Scientist: The target is an N-acetyltransferase from Crocinitomicaceae: MDFTIRHYEASDKQGVLAVFDANCPTFFAHEERQYLESYLDNEIEIYAVIEVDGKIVGSGGVNTESTEDGKKGVISWGMIHPDFQGMKLGRKLLEWRIAQLKSIPAVTTIVVRTSQLVAAFYAKKGFVLKHVEADFWAPGFDLYDMELGIER

The starting minibinder is: NDDVEEMKEMMEIFKEIMEKSDVKSEELMEKLEELMEKVESEDIDEEQFDKHMQELMGLMAQFFRAVSGGSSGFRSFLQNMDIDFDFSDRSQ

All structures and outcomes here are computed predictions, not measurements.

Does the binder with V67F bind more or less avidly than this starting template?

Colleague: Less avidly, by prediction, so valine stays. In binder helix 3, V67 rests against target A138. The phenylalanine variant cannot be placed reliably on the target, so crowding by the larger ring is only a guess.

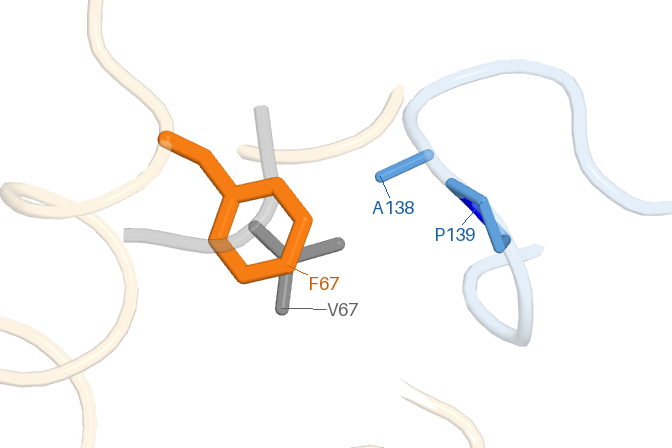
V67F, overlaid on the earlier pose near target A138 and P139, with the old side chain gray, the new one orange and target residues blue. Each close-up shows one of several predicted models, with close polar atoms joined by dashes; some don't hold up in repeat predictions, and the text doesn't count them.

Scientist: How would F14L fare against the template?

Colleague: Likely better, and it is carried forward. In binder helix 1, F14 only grazes target L117, whereas leucine packs against it, perhaps because a branched side chain fits better than a flat ring. Elsewhere, binder D86 trades its salt bridge with target K88 for a hydrogen bond to that residue's backbone.

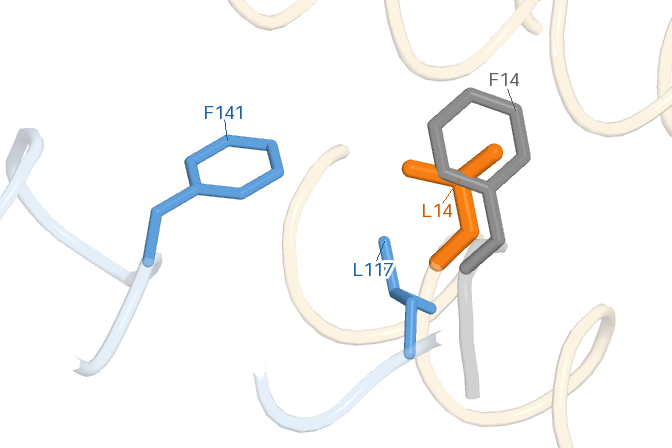
F14L beside target L117 and F141.

Scientist: Does R65Q make the binder less effective?

Colleague: Yes, it is predicted to, so arginine stays. From binder helix 3, R65 hydrogen-bonds to the target's F27 backbone, lies against F28 and A29, and forms a salt bridge with E32. Glutamine, shorter and neutral, holds no lasting contact, and the binder sits differently. That suggests arginine helps anchor the pose.

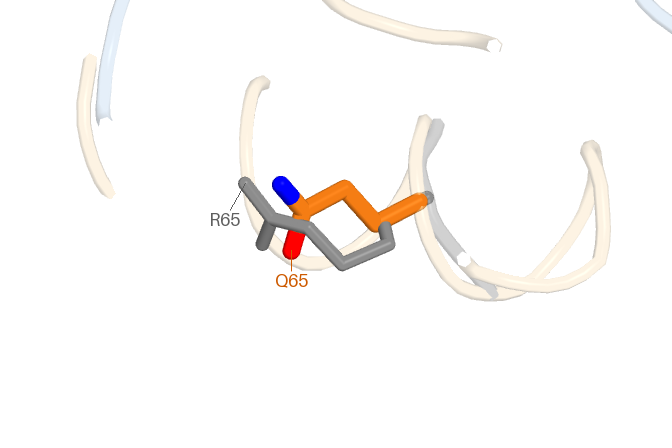
R65Q, with the old binder overlaid on the new pose and no target residue near enough to draw.

Scientist: Does Q62V+Q92V bind more or less avidly?

Colleague: Far less avidly in the prediction, and neither substitution is kept. Binder Q62, in helix 3, hydrogen-bonds to the backbone of target T26, which a valine side chain cannot do. Binder Q92, at the tail's end, has no stable partner. Q62V is thus the likelier culprit, but the trial doesn't separate them, and the variant's pose is uncertain.

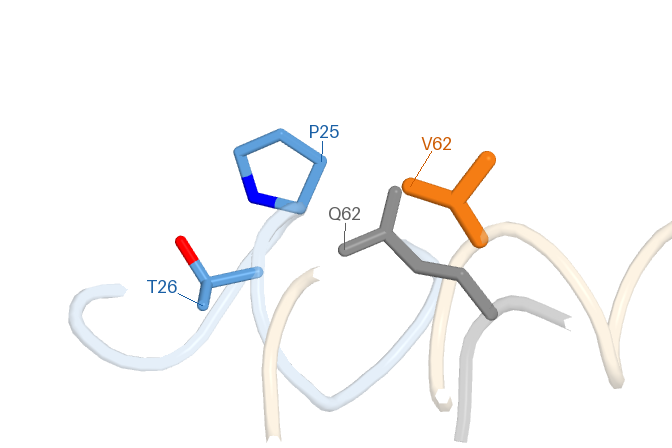
Q62V, overlaid on the earlier pose near target P25 and T26.

Scientist: Were the binder to carry M81Q, how would it fare?

Colleague: Likely better, making it the new template. In the binder's tail loop, M81 leans on target F27. Glutamine instead hydrogen-bonds to target T114 and the R113 backbone, while its own backbone pairs with target G78. Binder D82 and I83 gain backbone hydrogen bonds too. The amide seems to satisfy polar groups that methionine leaves unused.

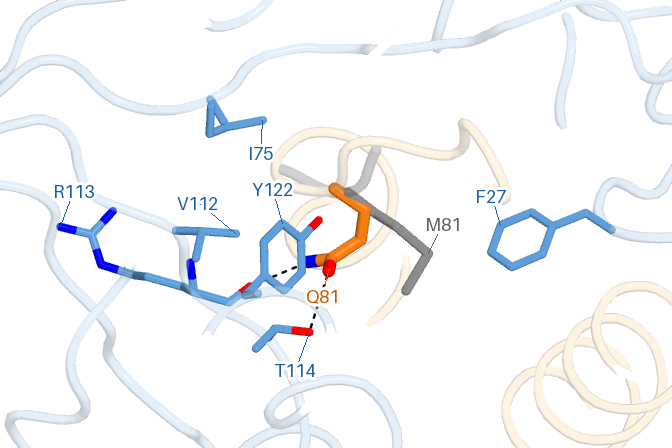
M81Q among target F27, R113, T114 and Y122.

Scientist: Does F64I+D84G render the binder less effective?

Colleague: No, it is predicted to be far more effective, and both join the template. In binder helix 3, F64 contacts target W137, A138 and F141, while isoleucine keeps only F141. In the tail, D84 meets target I80 and G90 and pairs with K125, whereas glycine just brushes I80, Q85 and G86.

These local losses don't explain the gain. However, binder L14 now reaches target F141, and binder D3 and F49 reach target F121. Less bulk and a more flexible tail may let the binder settle better, though neither substitution can be credited alone.

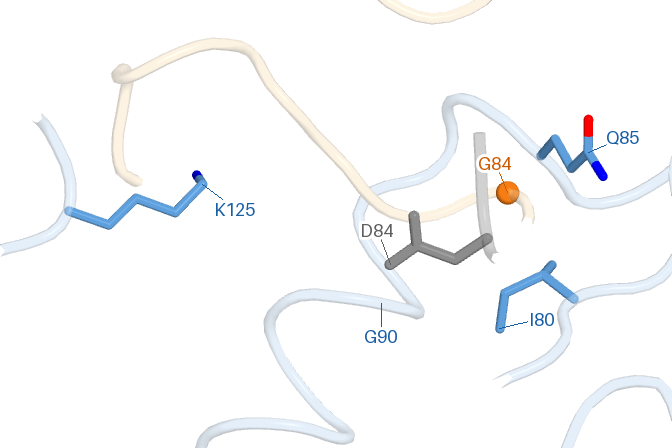
D84G near target I80, Q85, G90 and K125.

Scientist: Is binding more or less avid with F74H+Q92E?

Colleague: Less avid, as modelled, so the template stands. Binder position 74, in helix 4, swaps a glancing contact with target E32 for one with W137, and position 92 loses its faint touch on target R91. Binder L78 also leaves target E32 and Y35. Helix 4 may be seated less well, but either substitution could be responsible.

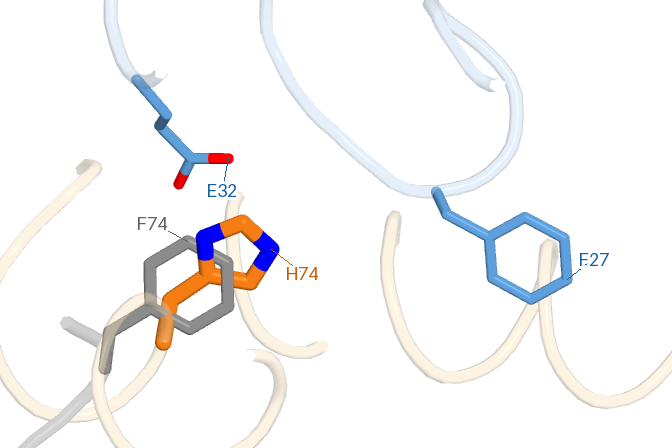
F74H near target F27 and E32.

Scientist: How would the binder fare with G58T?

Colleague: Likely worse, so glycine remains. At this spot in binder helix 3, either residue only skims target T26 and F27. Some contacts form elsewhere, but binder D3 and F49 leave target F121, and binder L14 leaves target L117. The added bulk may nudge the helices away from that hydrophobic surface.

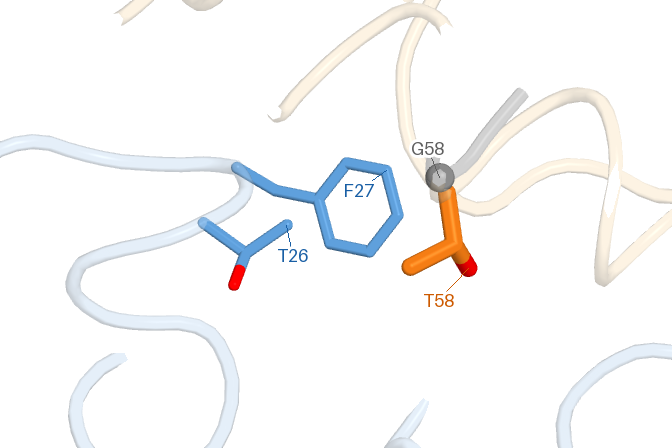
G58T by target T26 and F27, with the old binder overlaid on the new pose.

Scientist: Does N80R make it less effective?

Colleague: Yes, by prediction, and it is dropped. N80, at the end of binder helix 4, sits against target R113, which arginine hardly touches. Repulsion between two positive side chains is a plausible reason.

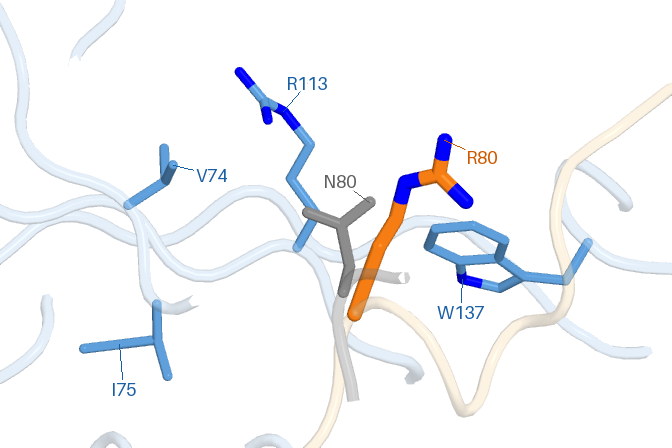
N80R near target V74, I75, R113 and W137.

Scientist: Does the I83F variant bind more or less avidly?

Colleague: More avidly, as computed, and it becomes the template. In the binder's tail, both residues nestle against target F27 and F28 and pair backbones with G78, although phenylalanine loses the backbone bond to I80. Its ring probably suits those aromatic neighbours. Binder R65 also regains contact with target F28, and binder I13 with target L117.

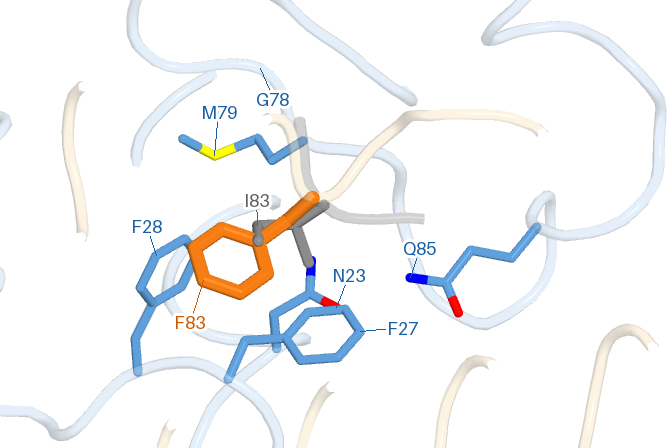
I83F among target N23, F27, F28, G78 and M79.

Scientist: Were it to carry M60Q, how would it fare?

Colleague: Likely worse, so methionine stays. M60, in binder helix 3, lies against target L117. Glutamine keeps that contact, adds target F141 and hydrogen-bonds to S115. However, binder M57, L78 and F85 lose contact with target F27, W77 and F121, respectively. The new bond may not repay those losses and the cost of putting an amide among hydrophobic groups.

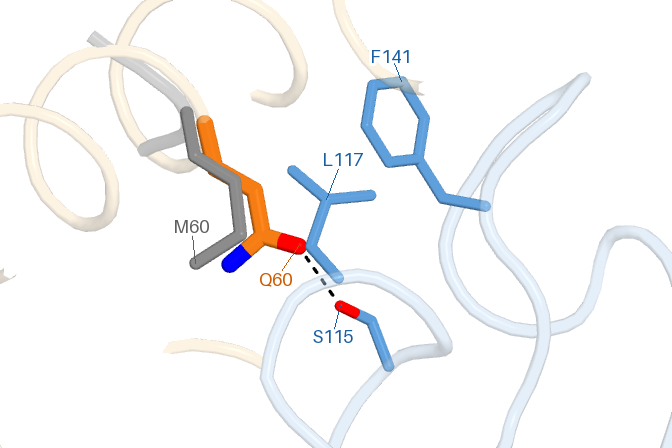
M60Q beside target S115, L117 and F141.

Scientist: Is the binder less effective with I13E?

Colleague: Yes, it is predicted to be far less effective, and isoleucine is retained. I13, in binder helix 1, covers target L117. Glutamate still reaches L117 and hydrogen-bonds to target Q116, while binder M10 loses target V118. Stripping water from a charge beside a leucine probably costs much more than the hydrogen bond returns.

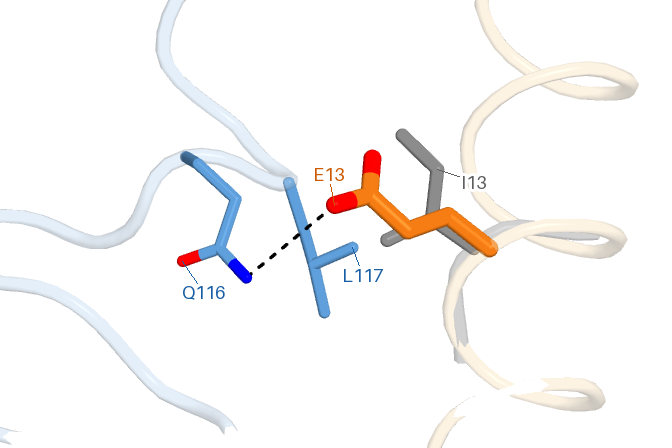
I13E beside target Q116 and L117.

Scientist: Would F85L bind more or less avidly than the template?

Colleague: Less avidly is the prediction, so it is not adopted. In the binder's tail, F85 spans target F121, Y122 and K125. Leucine reaches only Y122, and the backbone of binder S88 loses its hydrogen bond to target K125. This patch appears to need the ring's breadth.

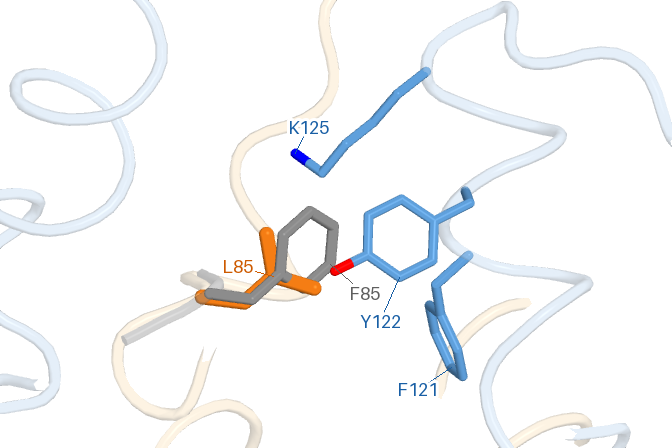
F85L against target F121, Y122 and K125.

Scientist: How would Q54N fare?

Colleague: Likely on par with the template, which stays unchanged. Q54, in binder helix 3, touches target F27 and Q85, and the shorter asparagine keeps only F27. Gains elsewhere, including a backbone bond between binder N80 and target R113, may offset the loss.

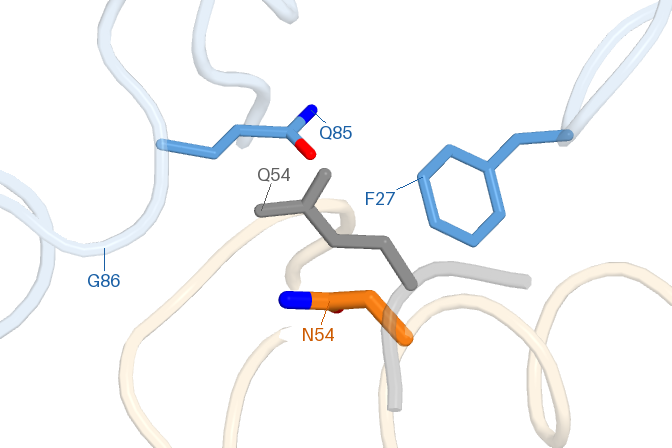
Q54N near target F27, Q85 and G86.

Scientist: Does Q54T render the binder less effective?

Colleague: Yes, as modelled, so glutamine stays. Threonine keeps target F27 and loses Q85 just as asparagine does, so those contacts don't explain the difference. The position may prefer an amide, or threonine's branching next to the backbone may sit poorly in this helix.

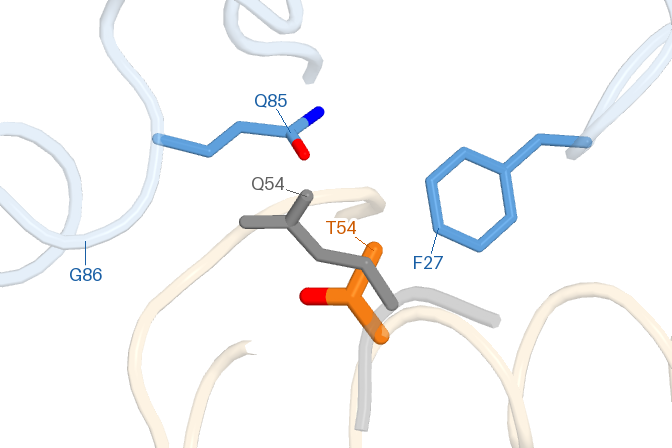
Q54T near target F27, Q85 and G86.

Scientist: On the current template, does R65Q bind more or less avidly?

Colleague: Far less avidly, by prediction, and arginine is kept again. Its bonds to target E32 and the F27 backbone vanish, along with its packing on F28 and A29, leaving glutamine to graze P25 and T26. The pose shifts, and binder helix 1 loses contacts with target L117, F121 and K124. The substitutions adopted since the earlier trial apparently cannot replace this anchor.

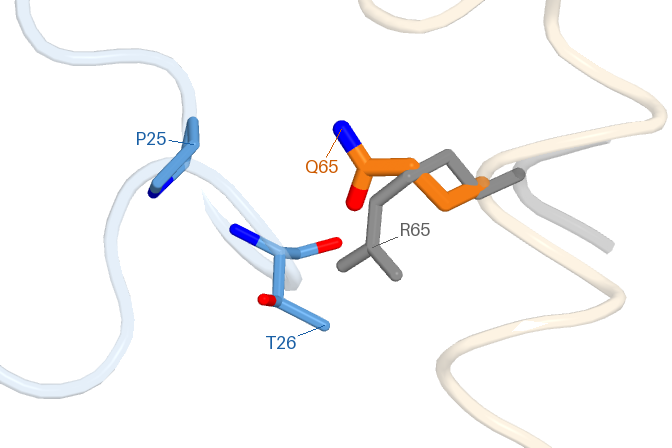
R65Q by target P25 and T26, with the old binder overlaid on the new pose.

Scientist: Were the binder to carry D2E+R75K, how would it fare?

Colleague: Likely about the same, and neither is carried forward. In binder helix 1, D2 scarcely meets target K124, while glutamate packs against it and adds a backbone hydrogen bond. In helix 4, lysine rests on target Y35 as arginine does. Both substitutions preserve charge, which may be why little changes overall.

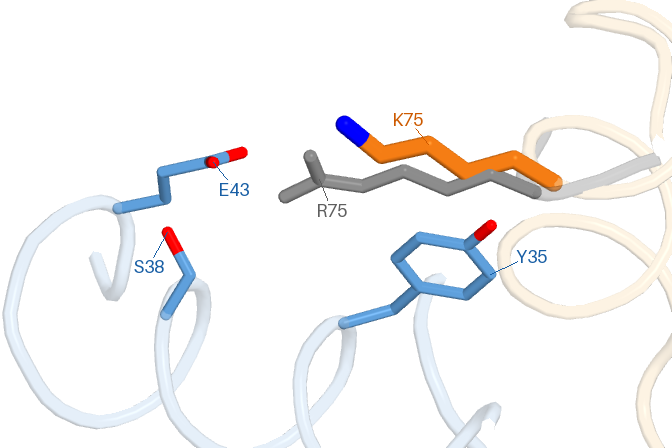
R75K near target Y35, S38 and E43.

Scientist: Does M60Q+S76E make the binder less effective?

Colleague: Yes, it is expected to, so the template holds. Binder Q60 again adds target S115 and F141 to methionine's L117 contact. In binder helix 4, glutamate lies against target W137, which serine only brushes. Yet binder M10, I13 and M57 lose hydrophobic contacts. M60Q is unfavorable alone and could account for this, leaving the effect of S76E unclear.

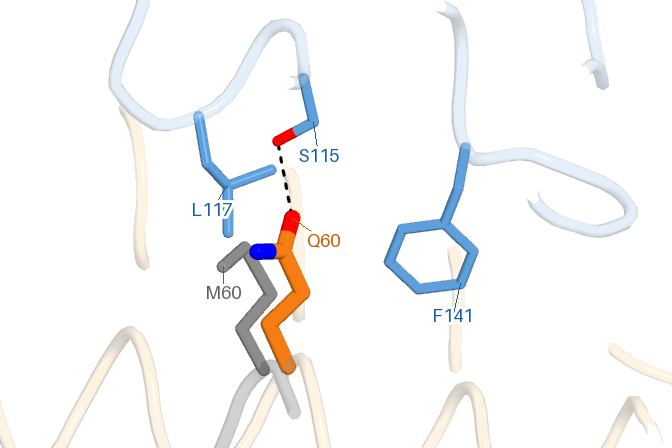
M60Q in the double variant, beside target S115, L117 and F141.

Scientist: Which design is best overall?

Colleague: The one carrying F14L+F64I+M81Q+I83F+D84G, which is predicted to bind far better than the start, with a confidently modelled interface. Its sequence is: NDDVEEMKEMMEILKEIMEKSDVKSEELMEKLEELMEKVESEDIDEEQFDKHMQELMGLMAQFIRAVSGGSSGFRSFLQNQDFGFDFSDRSQ

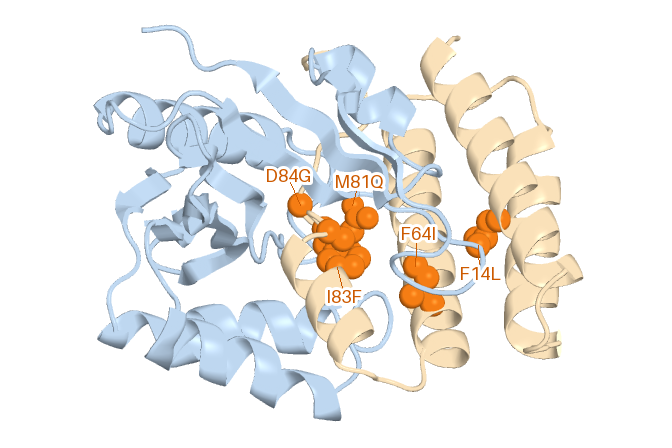
The final complex, with the target pale blue, the binder pale orange and side chains that differ from the start as orange spheres.

Scientist: What does this target want from a binder?

Colleague: The predictions favor hydrophobic side chains at binder L14, I13 and M60, around target L117. They favor arginine at binder 65, reaching target E32 and the F27 backbone, and probably glutamine at 62 for the T26 backbone. In the binder's tail, they favor Q81 bonding to target T114, and aromatic rings at 83 and 85, the first against target F27 and F28, the second against F121 and Y122. Binder I64 and G84 are supported only as a pair.

They disfavor glutamate at binder 13 and glutamine at 60, even though each adds a hydrogen bond. They also argue against arginine at 80 beside target R113, phenylalanine at 67, threonine at 54 or 58, and giving up the binder's R65 anchor.